Fitting a nanobody to a DUF1699 family protein

This site posed a mixed chemical problem: a binder had to cover greasy side chains on two helices, accommodate nearby charges, and find hydrogen-bond partners for exposed loop backbone. The target was a DUF1699 family protein from Methanosarcinaceae. All structures and binding changes here were predicted by computation, not observed in experiments.

Target sequence: MKIRVVSSRDEIPKIDPNENVIHFAFRPSNKDIFSLVKRCPNVEVIQIPSSYRSTLSKSIEMFLDMQNIKLIEGDVWGHR

Starting nanobody: EVQLVESGGGLVQAGGSLRLSCVASGISLSNNILAWYRQPPGNERDWVATITILGTDYADSVKGRFTVSRDNAKNTLYLQMNSLEPEDTATYYCWDRKNRIWGQGTLVTVSS

This is the structural model for those sequences.
Amino acid sequence: MKIRVVSSRDEIPKIDPNENVIHFAFRPSNKDIFSLVKRCPNVEVIQIPSSYRSTLSKSIEMFLDMQNIKLIEGDVWGHR
Amino acid sequence: EVQLVESGGGLVQAGGSLRLSCVASGISLSNNILAWYRQPPGNERDWVATITILGTDYADSVKGRFTVSRDNAKNTLYLQMNSLEPEDTATYYCWDRKNRIWGQGTLVTVSS
């Protein structure tokens, strides 16, 4: 399964809607997460670096969980 | 059994309108991320529109012409398609993210 790395919010409207695994390589807001899931309604996994985790509200976490979308922490190699 | 069933497809002239329905049984659509996709003949399935509790989004090719909506009481997702063009010809599918289920599709043919 291929990971789509998203490096800025300007990329979100350009993502292939069929992507299943998304890694945010910038600090996403709640709005950015909502824009992503609207663009990619087939998404299974959203990964963010652990340093960005506190950016997201509990309500966005609950929303993703209710939709069976996994939110995980991790780094993509070379994004330190 | 859990199903999504699309209906409302058919043959329509360019410039015309159709309303597609996607009725769920065995599951509830309330609060789910729901989407319409379409598959043109001989091509891959393309995203058309998404509806969530916080808003909607549309592919650029349909923005302004198509409207996604839902009626929770009828457990039904809708796609209103206006100003249809021949390039809108496709089989249209509904998708429920939460339950990971597709409908079986409804064919829309737009003649010039």

Numbering is sequential along each chain, not an antibody scheme. Initially, the binder's I33 in CDR1 sat against target V37, P41, F63 and Q67, while its A35 and framework Y37 and W47 also surrounded that proline. CDR2 faced target F34, K38 and F63. In CDR3, R97 and R100 hydrogen-bonded to the target's loop backbone and formed salt bridges with its E44.

1. L54H and G55S in CDR2, with R97S and R100T in CDR3, were expected to give a much weaker binder than the start. No reliable pose emerged. Serine and threonine could not reproduce the arginines' salt bridges to target E44, and histidine offered target F34 a more polar partner than leucine had, so several losses may have added up.

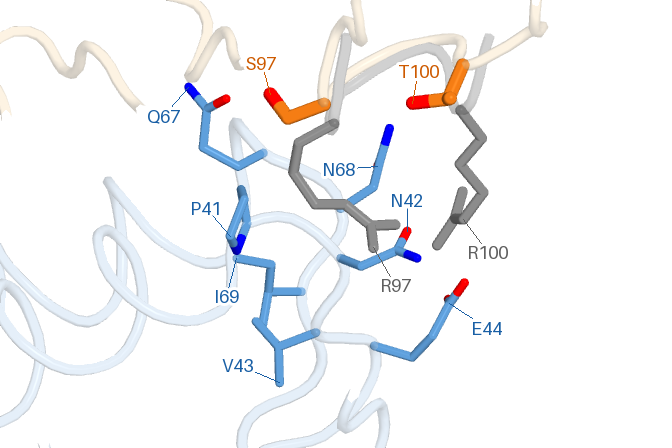
R97S and R100T, laid onto the earlier pose near target V43, E44, Q67 and N68, with old side chains gray, new ones orange and target residues blue. These views use one predicted model apiece and draw its polar contacts as dashes; the text goes by what most predictions agree on, which may be fewer bonds.

2. With T56I in CDR2 and K98R in CDR3, the nanobody was expected to be a much weaker binder. T56 had only grazed target K38, while K98 had rested on target Q67 and bonded through its backbone to N68. The variant could not be placed confidently, and those modest contacts did not explain so large a drop.

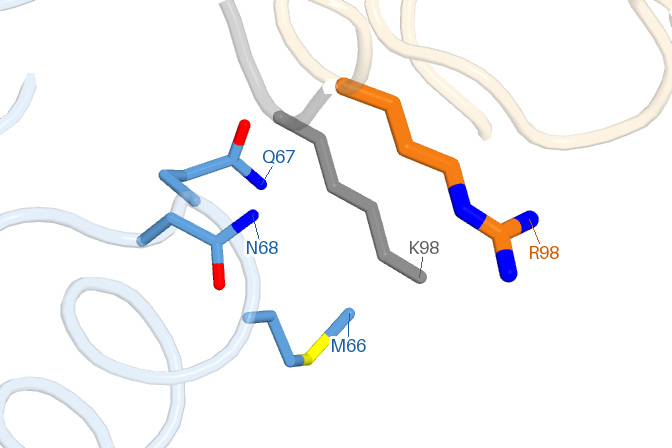
K98R beside target M66, Q67 and N68.

3. This round combined S28T, N31F and I33L in CDR1 with R97N, and a weaker binder was expected. Position 28 stayed off the interface, and F31 added packing on target M66, but L33 lost target F63. N97 met target P41 and N42 and kept the V43 backbone bond, while giving up the links to E44, Q67 and N68. These losses may have outweighed the gains.

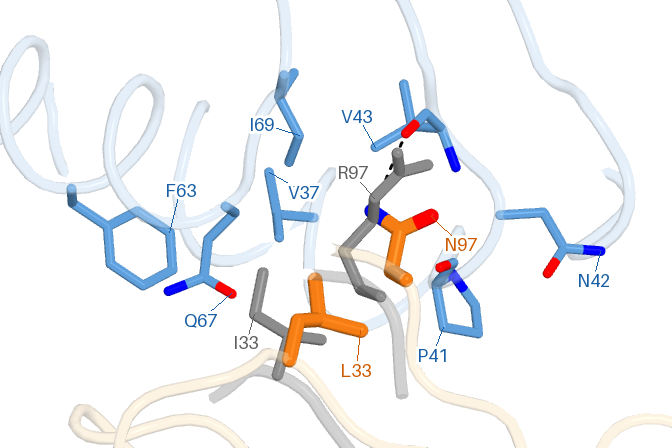
R97N and I33L among target V37, P41, V43, F63 and Q67.

4. N32S in CDR1 and T50W in CDR2 were expected to make a stronger binder, and both were carried forward. Position 32 still only brushed target Q67. W50 traded a hydrogen bond to the target's K38 backbone for broad contact with F34, V37, K38 and F63, plausibly burying more nonpolar surface. The pose shifted: binder I33 and A35 left target P41, while the binder's own E44 paired with target R39.

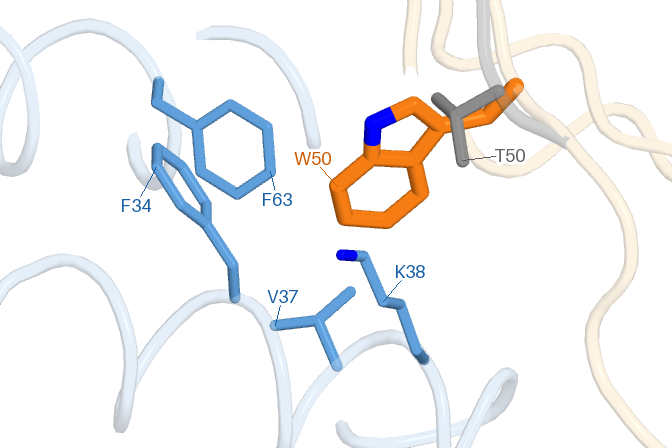
T50W against target F34, V37, K38 and F63, with the old binder laid onto the new pose.

5. Adding L54M and R97L produced what was expected to be a weaker binder than the round 4 design. M54 kept target F34 but lost F63. L97 still touched target Q67, but its hydrocarbon side chain could not replace arginine's hydrogen bonds to the backbone of target P41, V43 and Q67. Binder R100 took over some of these, apparently without making up the difference.

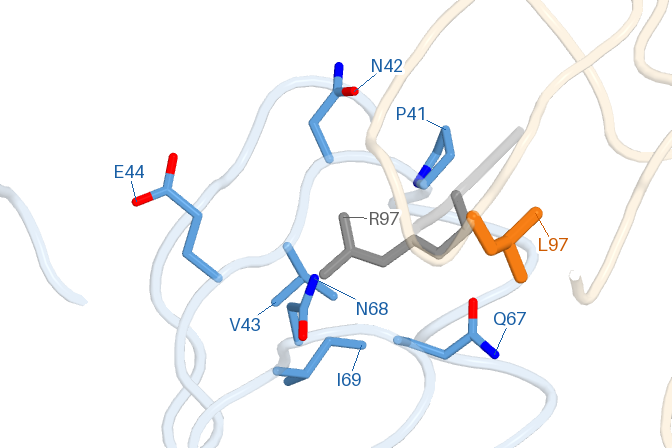
R97L near target P41, V43, Q67 and I69.

6. For L54E with R100F, the expectation was a much weaker binder. E54 lost contact with target F34 and F63, an aromatic patch poorly suited to a carboxylate. F100 lay against target N42 but surrendered the E44 salt bridge and the N68 backbone bond. Either mismatch could have been costly.

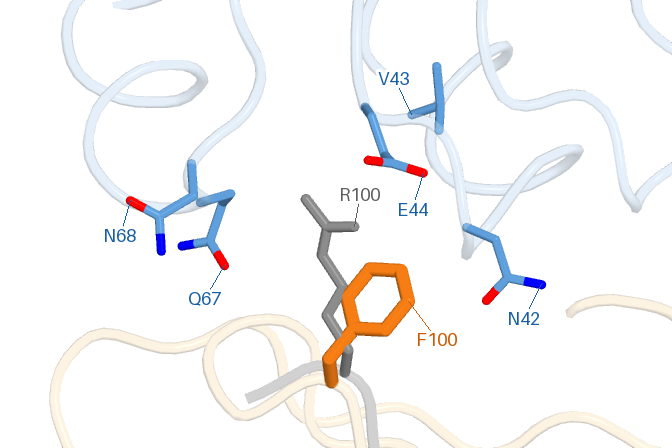
R100F near target N42, E44 and N68.

7. The S32R and L54F variant was expected to be a weaker binder. R32 found no lasting partner. F54 retained target F34 and F63 and reached S59, but binder W50 lost target V37 and binder T52 lost target F63. The larger ring may have disturbed its neighbours, although its effect was not separated from the arginine's.

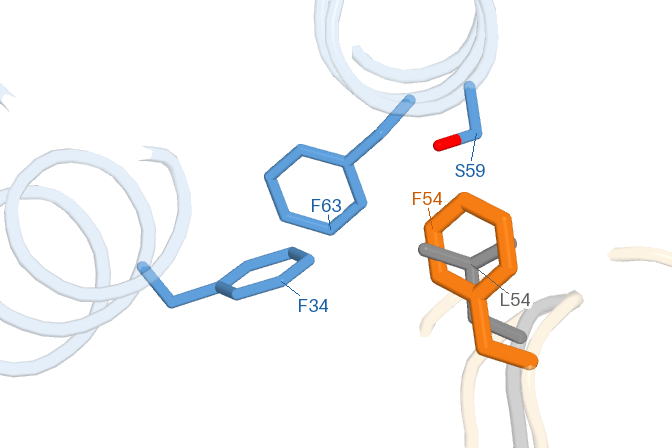
L54F beside target F34, S59 and F63.

8. Pairing S32R with D57N in CDR2 was expected to yield a much weaker binder, with no dependable pose. In the best design so far, D57 formed a salt bridge with target K38, which a neutral amide could not preserve. Since S32R had also appeared in the milder decline of round 7, the lost charge was the likelier cause.

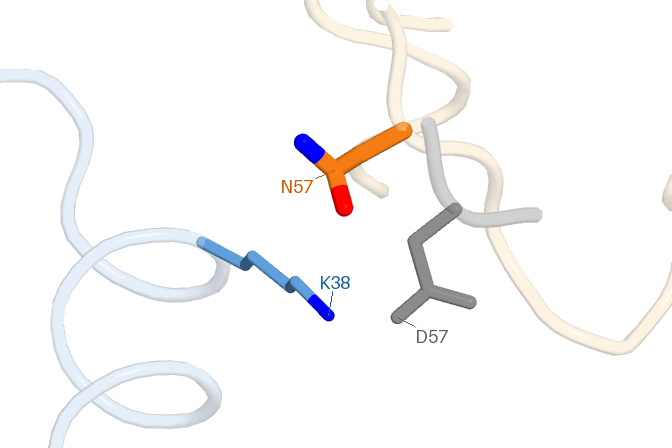
D57N beside target K38.

9. Together, I33S, T52V, L54M and R97N were expected to leave a much weaker binder. Binder I33, T52 and L54 had all touched target F63, and R97 had bonded to the target's loop backbone. Shrinking I33 to a polar serine probably removed useful packing, but there was no trustworthy pose in which to check this.

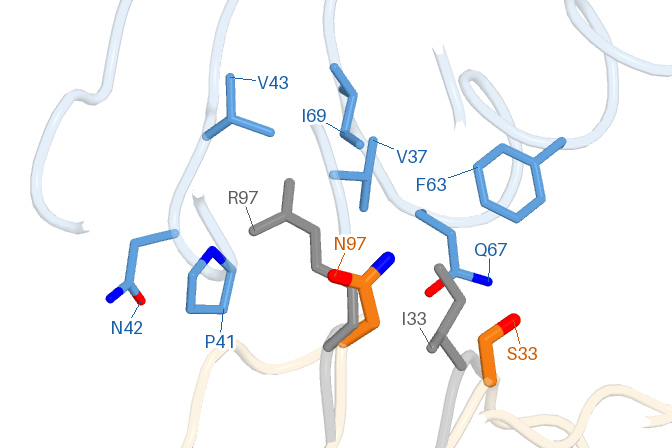
R97N and I33S, laid onto the earlier pose near target P41, V43, F63 and Q67.

10. D57Q and R100N came next, giving what was expected to be a much weaker binder. Each neutralized one side of a salt bridge, with target K38 and E44 respectively. The variant had no convincing placement, suggesting that polar amides were poor substitutes for at least one of those charges.

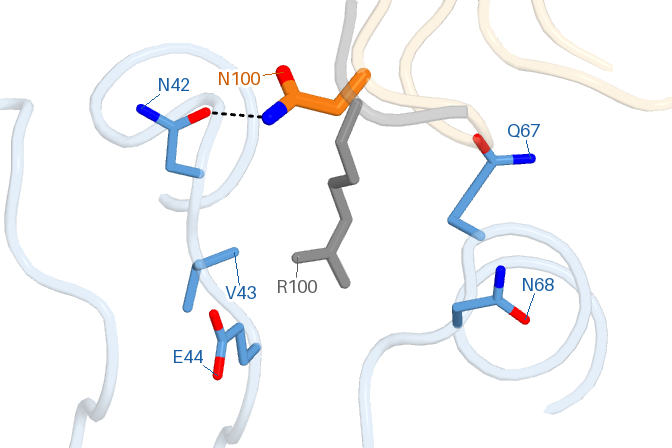
R100N near target N42, E44 and N68.

11. With N31F and R97N, a weaker binder was expected. F31 kept its backbone bond to target Q67 but lost the contact with target M66. The shorter N97 only skimmed the target where arginine had hydrogen-bonded to P41, V43 and Q67, so it may have lacked the reach needed in this pose.

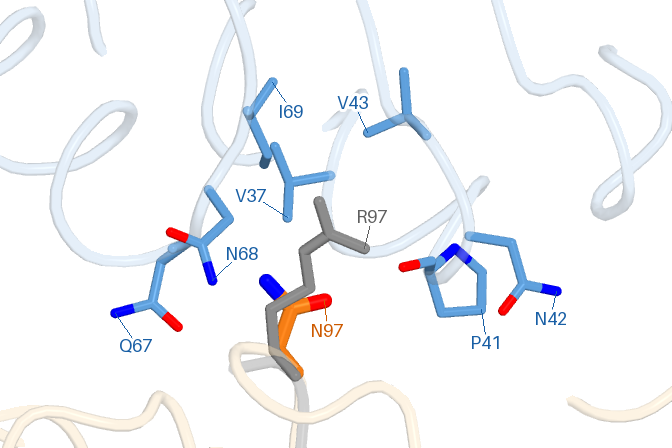
R97N among target V37, P41, V43, Q67 and I69.

12. W50T, L54S and Y58F in CDR2, plus W95R in CDR3, were expected to make a stronger binder than the round 4 design, and all four were kept. The pose shifted, returning binder I33 and A35 to target P41, and T50 regained its bond to the target's K38 backbone. S54 still touched target F34, while F58 and R95 only grazed target R39 and N42 respectively. Removing two bulky tryptophans may have improved the fit around the proline, but no single mutation could be credited.

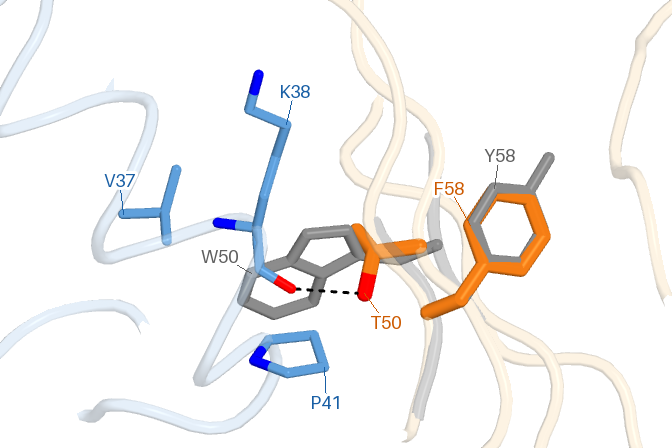
W50T and Y58F with target V37, K38 and P41, the old binder laid onto the new pose.

13. On that new background, I33L, A35I, G55P and D57E were expected to give a much weaker binder, and no pose was credible. Binder I33 and A35 had sat against target P41, with G55 and D57 near target K38. Isoleucine at 35 might have crowded the target's proline, and proline at 55 might have strained CDR2.

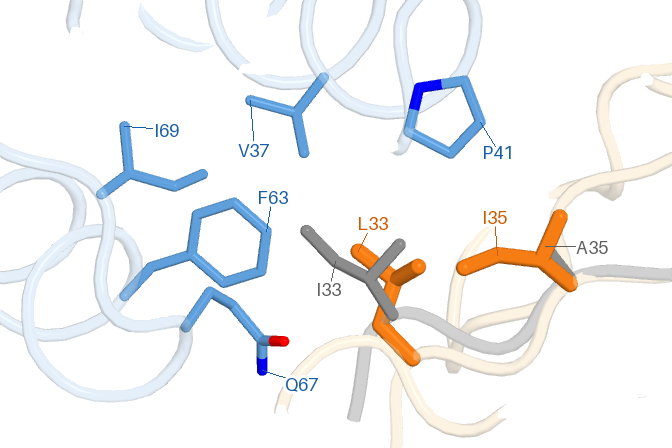
I33L and A35I near target V37, P41, F63 and Q67.

14. S32N with R97N was expected to produce a stronger binder than the round 12 design, and both were retained. Position 32 remained marginal. N97 gave up bonds to target Q67 and N68, but hydrogen-bonded to the P41 and V43 backbone and nestled against P41 and N42. Binder Y37 also gained a bond to the target's P17 backbone. R97N had appeared in the unfavorable rounds 3, 9 and 11, so its value probably depended on the accompanying residues.

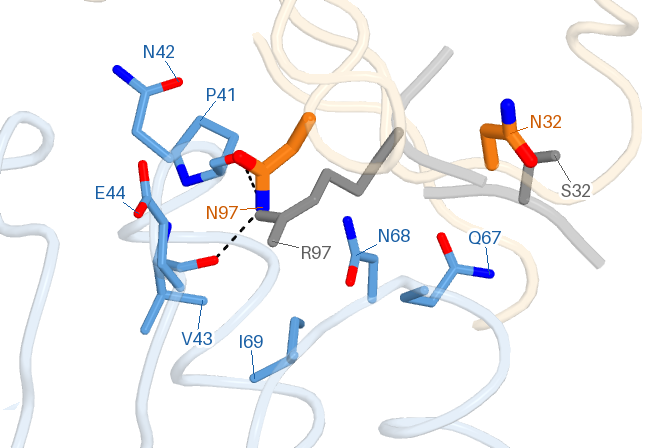
R97N and S32N with target P41, N42, V43 and Q67.

15. The combination of I33D, S54T, D57N and R95K was expected to be a much weaker binder than the best design so far. Its position on the target was uncertain. Aspartate put a charge where I33 had met target V37, P41 and F63, making it a natural suspect. The other mutations also altered partners of target F34, K38 and N42, the last of which R95 had come to hydrogen-bond.

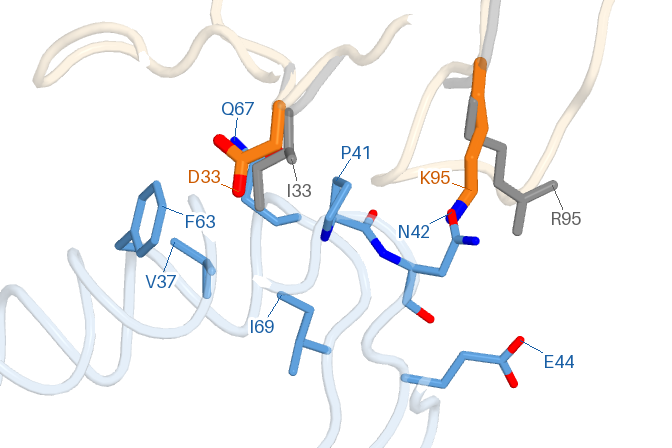
I33D and R95K, laid onto the earlier pose near target V37, P41, N42 and F63.

16. S54L and R95W restored two starting residues, and the result was expected to be a weaker binder. L54 still touched target F34, and W95 bonded to both target N42 and the P41 backbone. Elsewhere, binder T52 lost target K38, and R100 swapped its bond to the target's N68 backbone for one to N42. The contacts did not clearly explain the decline, but the comparison supported S54 and R95 as a pair.

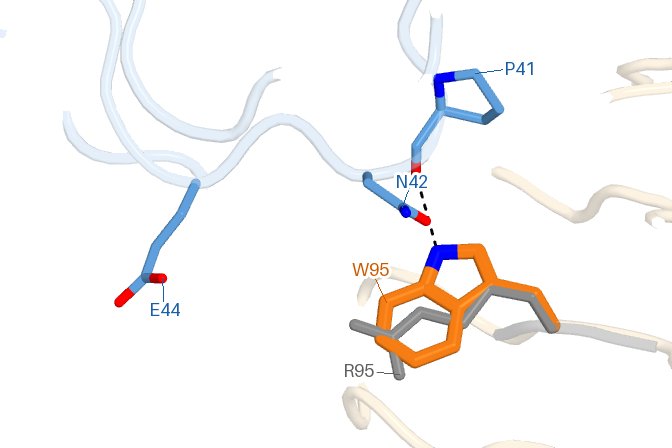
R95W beside target P41, N42 and E44.

The best design overall came from round 14 and was expected to be a much stronger binder than the start. It carried L54S, Y58F, W95R and R97N, since positions 32 and 50 had returned to their original residues.

Final sequence: EVQLVESGGGLVQAGGSLRLSCVASGISLSNNILAWYRQPPGNERDWVATITISGTDFADSVKGRFTVSRDNAKNTLYLQMNSLEPEDTATYYCRDNKNRIWGQGTLVTVSS

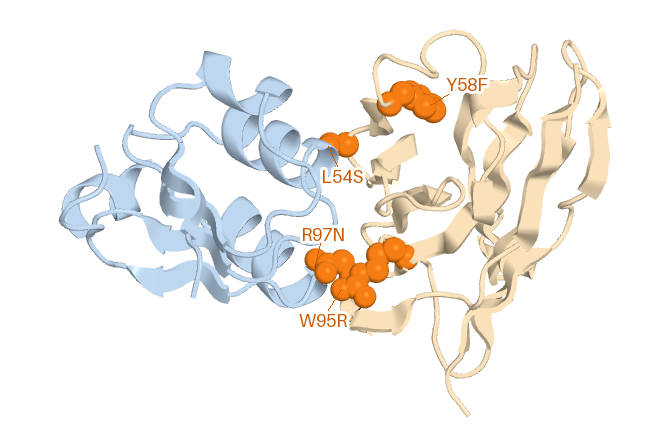
The whole final complex, with the target pale blue, the binder pale orange and side chains that differ from the start as orange spheres.

The predictions favored a close fit around target P41, supplied by the binder's hydrophobic I33, small A35 and aromatic Y37 and W47. In CDR2, they favored T50 bonding to the target's K38 backbone, acidic D57 beside that lysine, and I53 on target F63, although W50 suited an alternative pose. CDR3 did best with hydrogen-bond donors: R95 for target N42, N97 for the P41 and V43 backbone, K98 for the M66 backbone, and positively charged R100 for E44. Small S54 and R95 were preferred together over leucine and tryptophan, and N97 appeared in an improved design only alongside them.

The predictions disfavored every variant that replaced binder I33, D57 or R100, though always in combination with other mutations. They also argued against polar or charged residues at 33, a carboxylate facing the target's phenylalanines, and purely hydrophobic side chains at 97 or 100, where the target's loops offered hydrogen bonds.